Side-chain substitutions in a minibinder against prefoldin subunit 2

The target is prefoldin subunit 2 from Panagrolaimus.

Target sequence: MSSTAADKSSGNAKGQEEIVQGFRVLREQQQHILAELKTTEGNLREIFGVINALKKFDQKGTALYRLGDILVETNIDDHYHDKVELFNNLSNEMKKLNSLLITKSEELANYQKTNNIRVLTEQEVAELEQKNIIQSN

Starting binder, the first baseline: MRRRIIARPAFSFSEEEFNPEALFEVLDDDELAILDPKTGEIVIIDPGGRRLIARITPDGELEIVKEE

Predicted complex (target, then binder):
Amino acid sequence: MSSTAADKSSGNAKGQEEIVQGFRVLREQQQHILAELKTTEGNLREIFGVINALKKFDQKGTALYRLGDILVETNIDDHYHDKVELFNNLSNEMKKLNSLLITKSEELANYQKTNNIRVLTEQEVAELEQKNIIQSN
Amino acid sequence: MRRRIIARPAFSFSEEEFNPEALFEVLDDDELAILDPKTGEIVIIDPGGRRLIARITPDGELEIVKEE
């Protein structure tokens, strides 16, 4: 009998708590990626609106762009191309975030499988909480 | 250099046609102002591509005429 086997046996309750904490960390990371995707998608939609609005004007026309407390003199063509470049950069970020989401979701699924984690339904949680409130109090 | 930074109003507009400080009161951060040479109106484009139409009043101020 190795000390390794005894350590695993004696740390069973502590090991389950660490498993649950590891699951929470992975879920939080997944939720963060989802939030970044949502924000980036919204930004892309807005930038696309600006690009389309600018198509209606003489591309060599002069415009004033407000940046904080200053006005920047530009022409419509330059501003248009700046927005297109930003759109392309954020589109590439979306692709990267989607790849990260796939990887993190697979990591989370593997973690659940390896550690025999079952996500309870809302009814099951409510039943357990009702029982636990009576017992713990 | 494709752009200039204007720290204070330095437009080629005459004082009689336009009050440069009025633009700071109307134009929000990340918005673009375009003078439409066909109408003489100022088109303001917000960060989402929505448009406001402003007119230069006889005293050089800006007045919002239409929202889109």
């Amino acid at each position: 009998m190795s000390s390794t086997a005894a350590d695993k046996s004696s740390g069973n309750a502590k090991g389950q708590e660490e498993i649950v904490q590891g699951f929470r960390v992975l879920r939080e990371q997944q939720q963060h990626i989802l939030a970044e995707l949502k924000t980036t998608e919204g930004n892309l939609r807005e930038i696309f609106g600006v690009i389309n609005a600018l198509k209606k004007f003489d591309q060599k026309g002069t415009a004033l762009y407000r940046l904080g407390d200053i006005l920047v003199e530009t022409n419509i063509d330059d501003h248009y191309h700046d927005k297109v470049e930003l759109f392309n950069n954020l589109s590439n970020e979306m692709k990267k975030l989607n790849s990260l989401l796939i990887t993190k979701s697979e990591e989370l699924a593997n973690y659940q499988k390896t550690n025999n984690i079952r996500v309870l339904t809302e009814q099951e949680v409510a039943e357990l909480e009702q029982k636990n409130i009576i017992q713990s109090n | 250099m494709r752009r200039r930074i204007i720290a204070r109003p330095a437009f080629s507009f005459s004082e009689e046609e336009f009050n440069p400080e009025a633009l700071f009161e109307v134009l929000d951060d990340d918005e673009l102002a375009i003078l439409d040479p066909k109408t003489g109106e100022i088109v303001i484009i917000d960060p989402g591509g929505r448009r406001l139409i402003a007119r230069i009043t006889p005293d050089g101020e800006l007045e919002i005429v239409k929202e889109e």

All structures and effects described here are computed, and none has been confirmed by experiment.

The first variant combines L27M, E31S and I34V, and is predicted to diminish binding sharply. In the baseline, binder L27 and E31 form backbone hydrogen bonds with target R66, while I34 rests against target F57 and I76. The variant has no reliable placement, so the loss cannot be traced to any one contact.

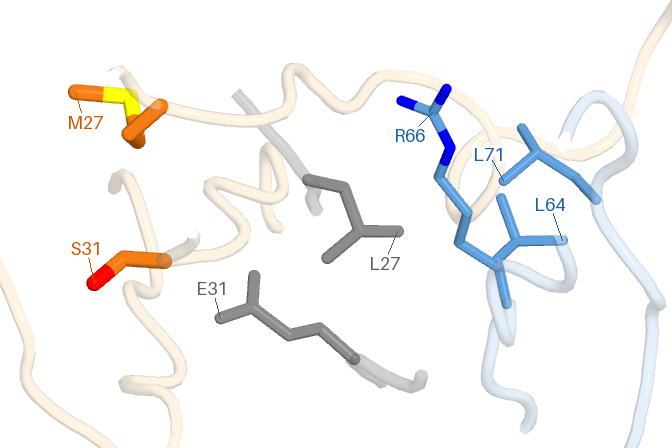
L27M and E31S overlaid on the baseline pose near target L64, R66 and L71, with old side chains gray, new ones orange and target residues blue. Throughout, dashed lines are the polar contacts of just the one model drawn; the discussion ignores those that don't recur across predictions.

A10E, F24L and I34V together are predicted to be deleterious. Helix residue F24 lies across target R66, D69, I70 and L71, but the smaller leucine reaches only R66 and L71, which may explain the decline. V34 keeps both of its partners, and position 10 makes no lasting contact.

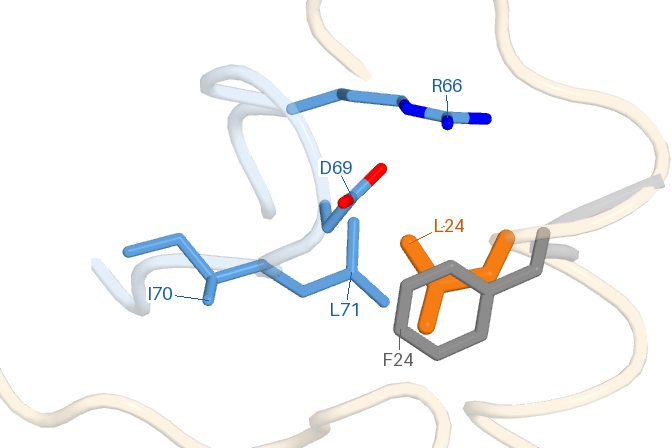
F24L beside target R66, D69, I70 and L71.

With A7G, F11G and L27F, the predicted effect is strongly deleterious. No dependable complex emerges. Glycine removes the ring that F11 sets against target L64 and may loosen the binder's loop, while phenylalanine may crowd target R66.

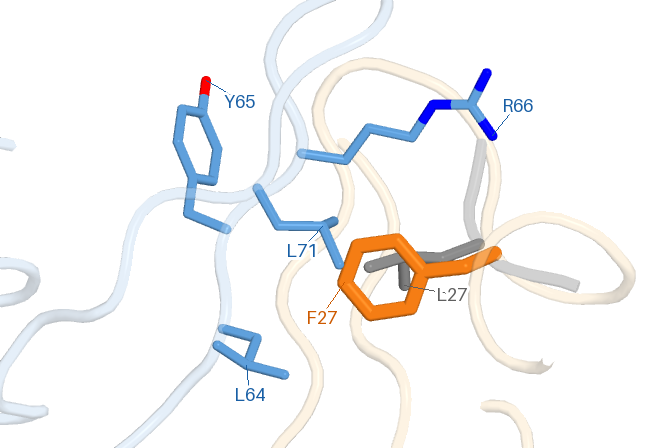
L27F near target L64, Y65, R66 and L71.

A7V, D28E and E31L are predicted to diminish binding greatly, and the binder's position becomes uncertain. In the baseline, A7 has no regular partner and D28 only grazes target R66. E31 bonds to R66 through backbone atoms that leucine also has, so the contacts offer no clear cause.

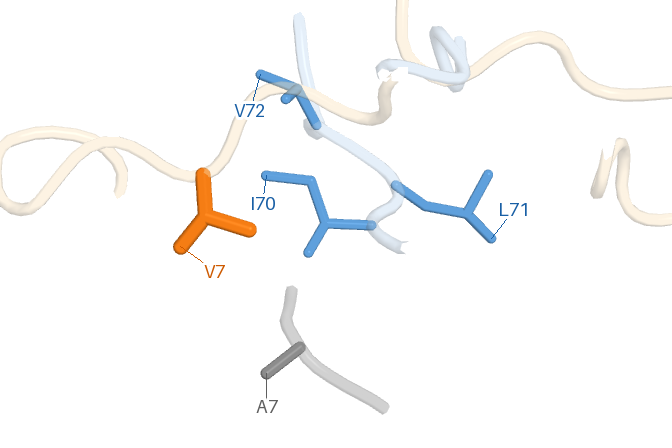
A7V overlaid on the baseline pose near target I70, L71 and V72.

The combination R3L, I5V and L32E is predicted to be highly deleterious. Binder R3 and I5 have little contact to lose, but strand residue L32 nestles against target A63, Y65 and H79. Burying a carboxylate there would probably be costly, although the model is too uncertain to show it.

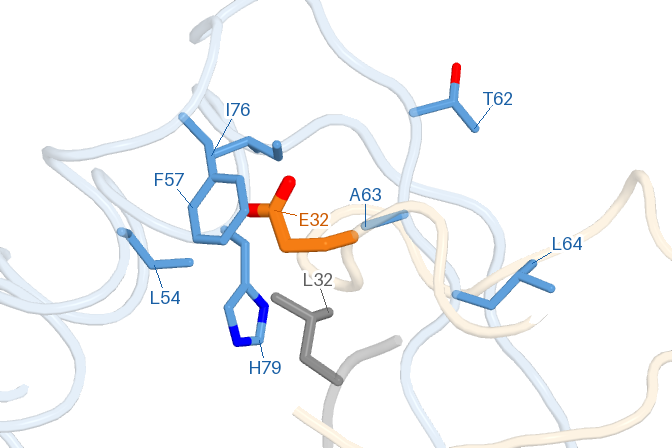
L32E overlaid on the baseline pose near target F57, A63, I76 and H79.

I6V, F24L and L27A are predicted to diminish binding substantially. The binder shifts, with position 6 still peripheral. L24 again misses target D69 and I70, and A27 keeps the backbone hydrogen bond to target R66 but no longer presses against it. Shortening both side chains plausibly leaves this patch poorly covered.

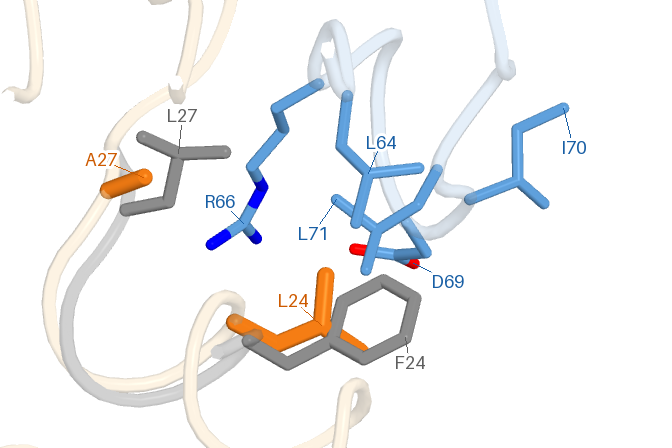
F24L and L27A near target R66, D69, I70 and L71.

A10Y, L27M and P47K are predicted to boost binding, and this variant becomes the baseline. M27 preserves leucine's hydrogen bond and packing with target R66, while Y10 has no consistent partner. Where P47 only skimmed the target, K47 lies against target E46, whose opposite charge may suit it. Binder I5 also settles against target L71. The gain belongs to the set as a whole.

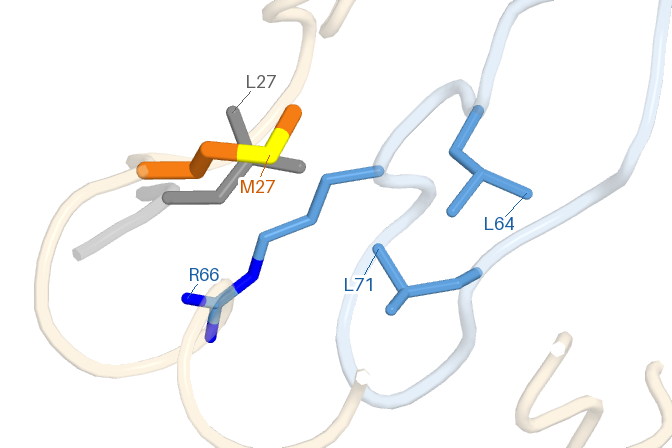
L27M beside target L64, R66 and L71.

A variant carrying D30Y, I34M and G49N is predicted to be severely deleterious. It yields no trustworthy arrangement. Strand residue D30 normally hydrogen-bonds to target Y65, pairs with the backbone of target R66 and forms a salt bridge with target K83, which neutral tyrosine cannot reproduce. The larger residues at 34 and 49 may also fit poorly.

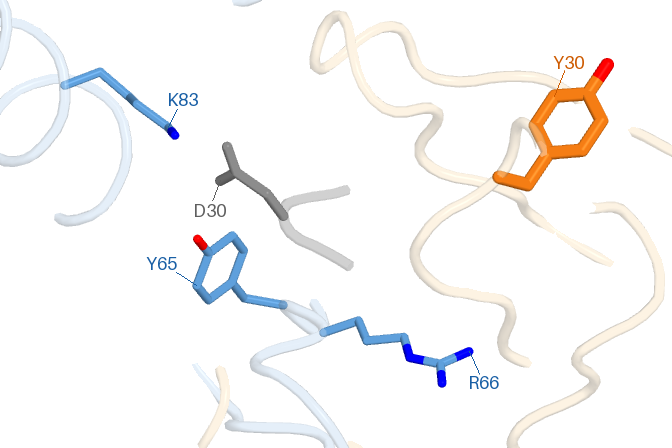
D30Y overlaid on the baseline pose near target Y65, R66 and K83.

I5P, I6V and F24R are predicted to diminish binding. Proline, which has no amide hydrogen, loses the backbone pairing and packing of I5 with target L71. Like leucine, R24 retains target R66 and L71 but gives up D69 and I70, suggesting that a broad ring fits best. A new contact between binder M27 and target L71 does not compensate.

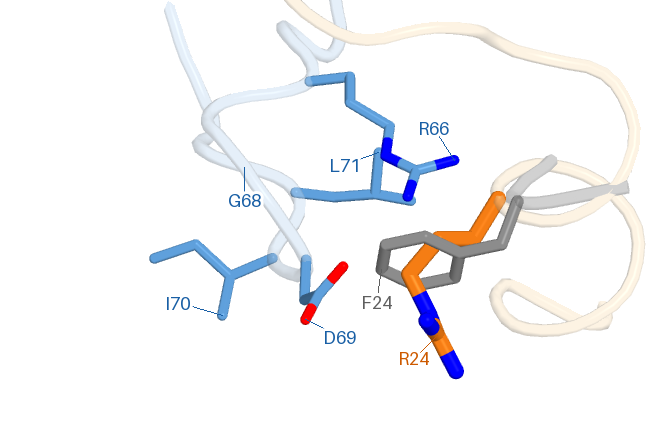
F24R near target R66, D69, I70 and L71.

For R4K, I6V and E31S, the prediction is strongly deleterious, with no settled binding position. Binder positions 4 and 6 contribute little direct contact, whereas E31 pairs with target R66. Serine favors strands only weakly and might unsettle that pairing.

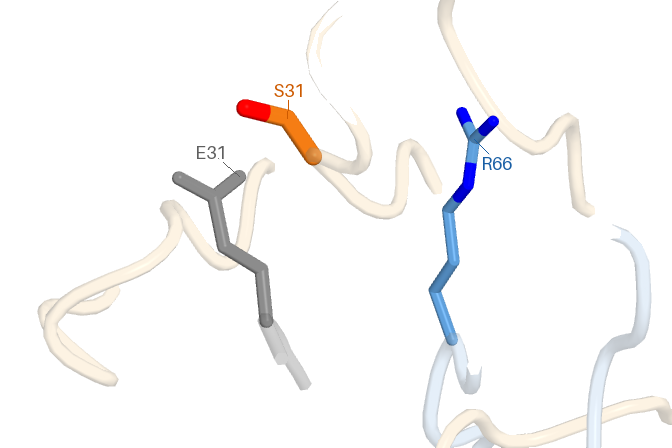
E31S overlaid on the baseline pose near target R66.

F11Y, L23F and R51A are predicted to be beneficial, and all three pass into a new baseline. F23 offers a larger nonpolar face to target L64 and L71, the same pair that leucine met, and binder F18 now reaches L64 too. A51 removes a positive charge close to target K56. Position 11 has no lasting contact before or after. Better packing and less repulsion are both plausible causes, but neither is isolated.

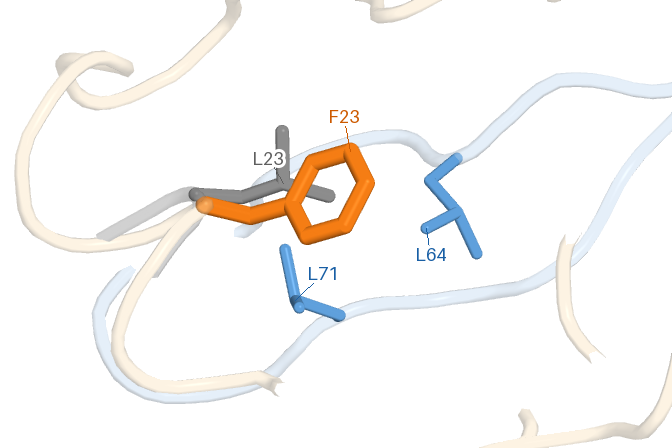
L23F beside target L64 and L71.

R4K, I5P and E31S together are predicted to diminish binding steeply. Binder R4 and I5 now only brush the target strand around L71. The variant cannot be placed with confidence, and the recurrence of E31S adds to the suspicion that this strand position is sensitive.

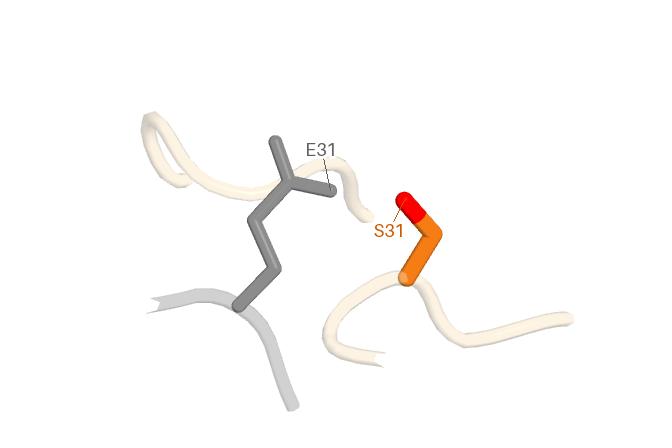
E31S overlaid on the baseline pose, with no target residue close enough to be drawn.

Combining I5P, E31S and I34V is predicted to be very deleterious. The binder moves, P5 loses touch with the target, and S31 no longer pairs with target R66. V34 keeps target F57 but not I76. Since valine held both in an earlier variant, that loss may follow from the movement.

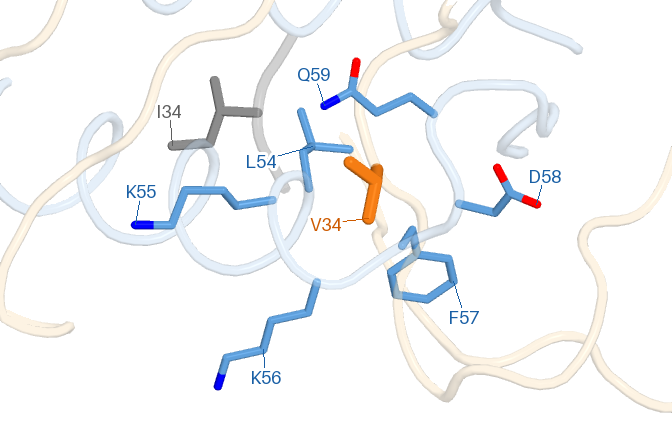
I34V near target L54, K56 and F57, with the baseline binder overlaid on the new pose.

R2N, I6V and E31S are also predicted to diminish binding greatly. Position 2 stays clear of the target and position 6 still just grazes target L71. The binder is again displaced and the backbone bond from position 31 to target R66 disappears, making E31S the likeliest cause.

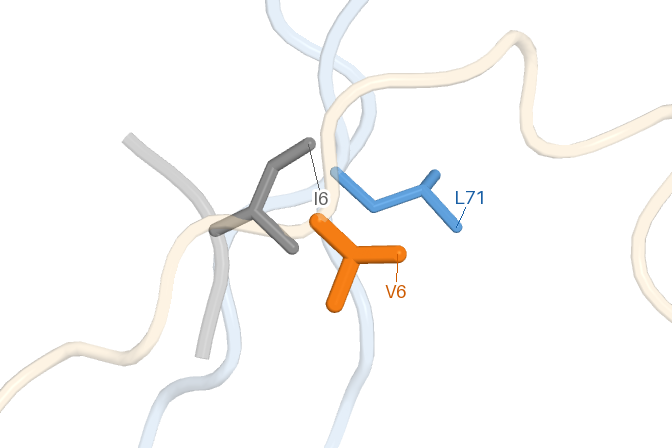
I6V near target L71.

The set P9Q, L32R and I45F is predicted to be markedly deleterious. No credible complex is obtained. Binder P9 is marginal to the interface, but arginine brings a charge to the snug site of L32, and phenylalanine adds bulk where I45 meets target A53 and F57. Either could disturb the packing.

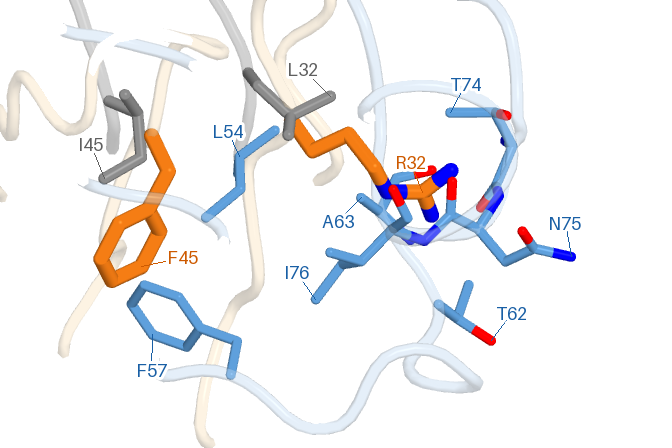
L32R and I45F overlaid on the baseline pose near target L54, F57, A63 and I76.

I6V, E31S and A51L are predicted to diminish binding sharply, leaving the binding mode unresolved. Binder I6 and A51 make little or no target contact, so suspicion again falls on the strand pairing at position 31.

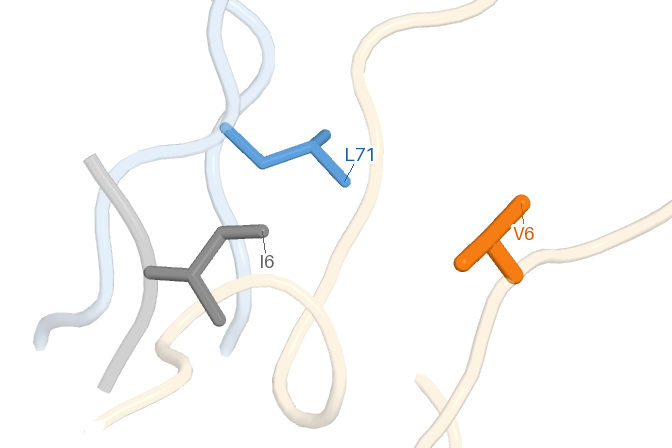
I6V overlaid on the baseline pose near target L71.

With R4L, F13W and L32Y, the predicted result is strongly deleterious. Several contacts appear: L4 meets target L71, W13 meets target L64, and Y32 touches target V50 and hydrogen-bonds to target H79. However, Y32 abandons target A63 and Y65, and binder K47 leaves target E46. Tyrosine may be too large for the leucine site, and new contacts need not mean a better fit.

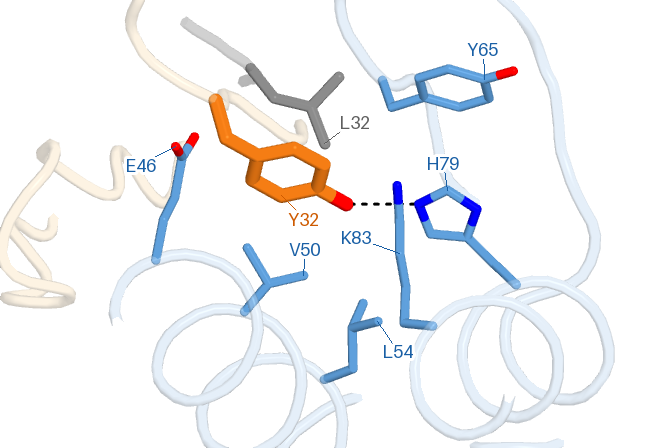
L32Y near target V50, Y65 and H79, with the baseline binder overlaid on the new pose.

A7N, E31S and I34V are predicted to be highly deleterious, and the binder finds no well-defined position. A7 only skims target E73, while the other two substitutions alter the strand that lies along the target. Every variant containing E31S fares much worse than its baseline, although the substitution is never tested alone.

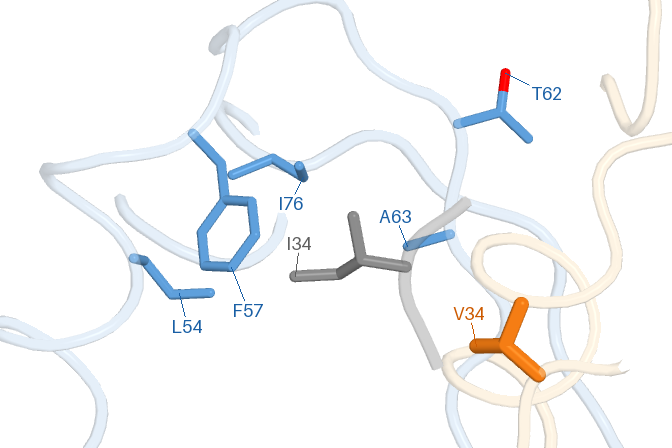
I34V overlaid on the baseline pose near target F57, A63 and I76.

A7K, M27L and D30S are predicted to diminish binding. K7 stays peripheral, and L27 touches target L64, Y65 and R66 but lacks the backbone hydrogen bond. S30 loses all of aspartate's contacts, and binder D29 and E31 lose their bonds to target G68 and R66. A new salt bridge from binder D28 to R66 does not make up the difference. Because leucine held the hydrogen bond in the starting binder, D30S is the likelier source of the disruption.

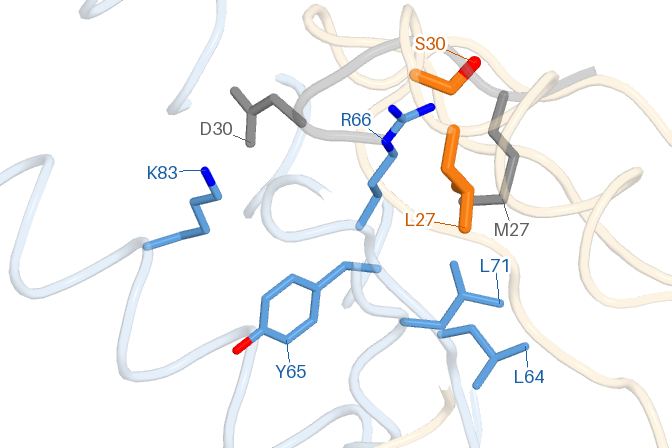
M27L and D30S near target L64, Y65, R66 and K83.

The best design carries A10Y, F11Y, L23F, L27M, P47K and R51A. Its interface is modelled with confidence, and it is predicted to bind far better than the starting binder.

Final sequence: MRRRIIARPYYSFSEEEFNPEAFFEVMDDDELAILDPKTGEIVIIDKGGRALIARITPDGELEIVKEE

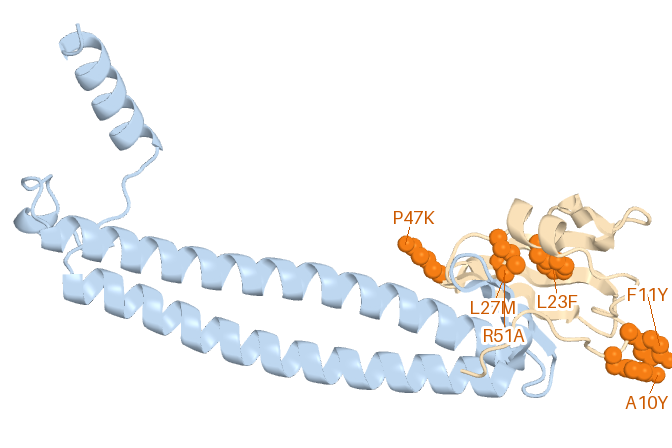
The final complex, with the target pale blue, the binder pale orange and the side chains that differ from the start as orange spheres.

The predictions favor a binder that pairs a strand with target residues 64 to 66, using the backbones of binder D30, E31 and A33, with D29 bonding to target G68. They favor aspartate at 30, where it reaches target Y65 and K83, and glutamate at 31, although the contacts do not explain that side chain's role.

Around this strand, the favored side chains are mostly nonpolar. Binder F18 and F23 cover target L64, F24 spans the target's turn from R66 to L71, and M27 lies against R66. Leucine at 32 fits among target A63, Y65 and H79, while binder I34, V43 and I45 gather around target F57. At the margin, the best design has lysine near target E46 and no positive charge near target K56.

The predictions disfavor variants that replace D30 or E31, put a charge or a large ring at 32, exchange the ring at 24 for leucine or arginine, or shorten 27 to alanine. Since substitutions always come in groups, each of these preferences remains an inference.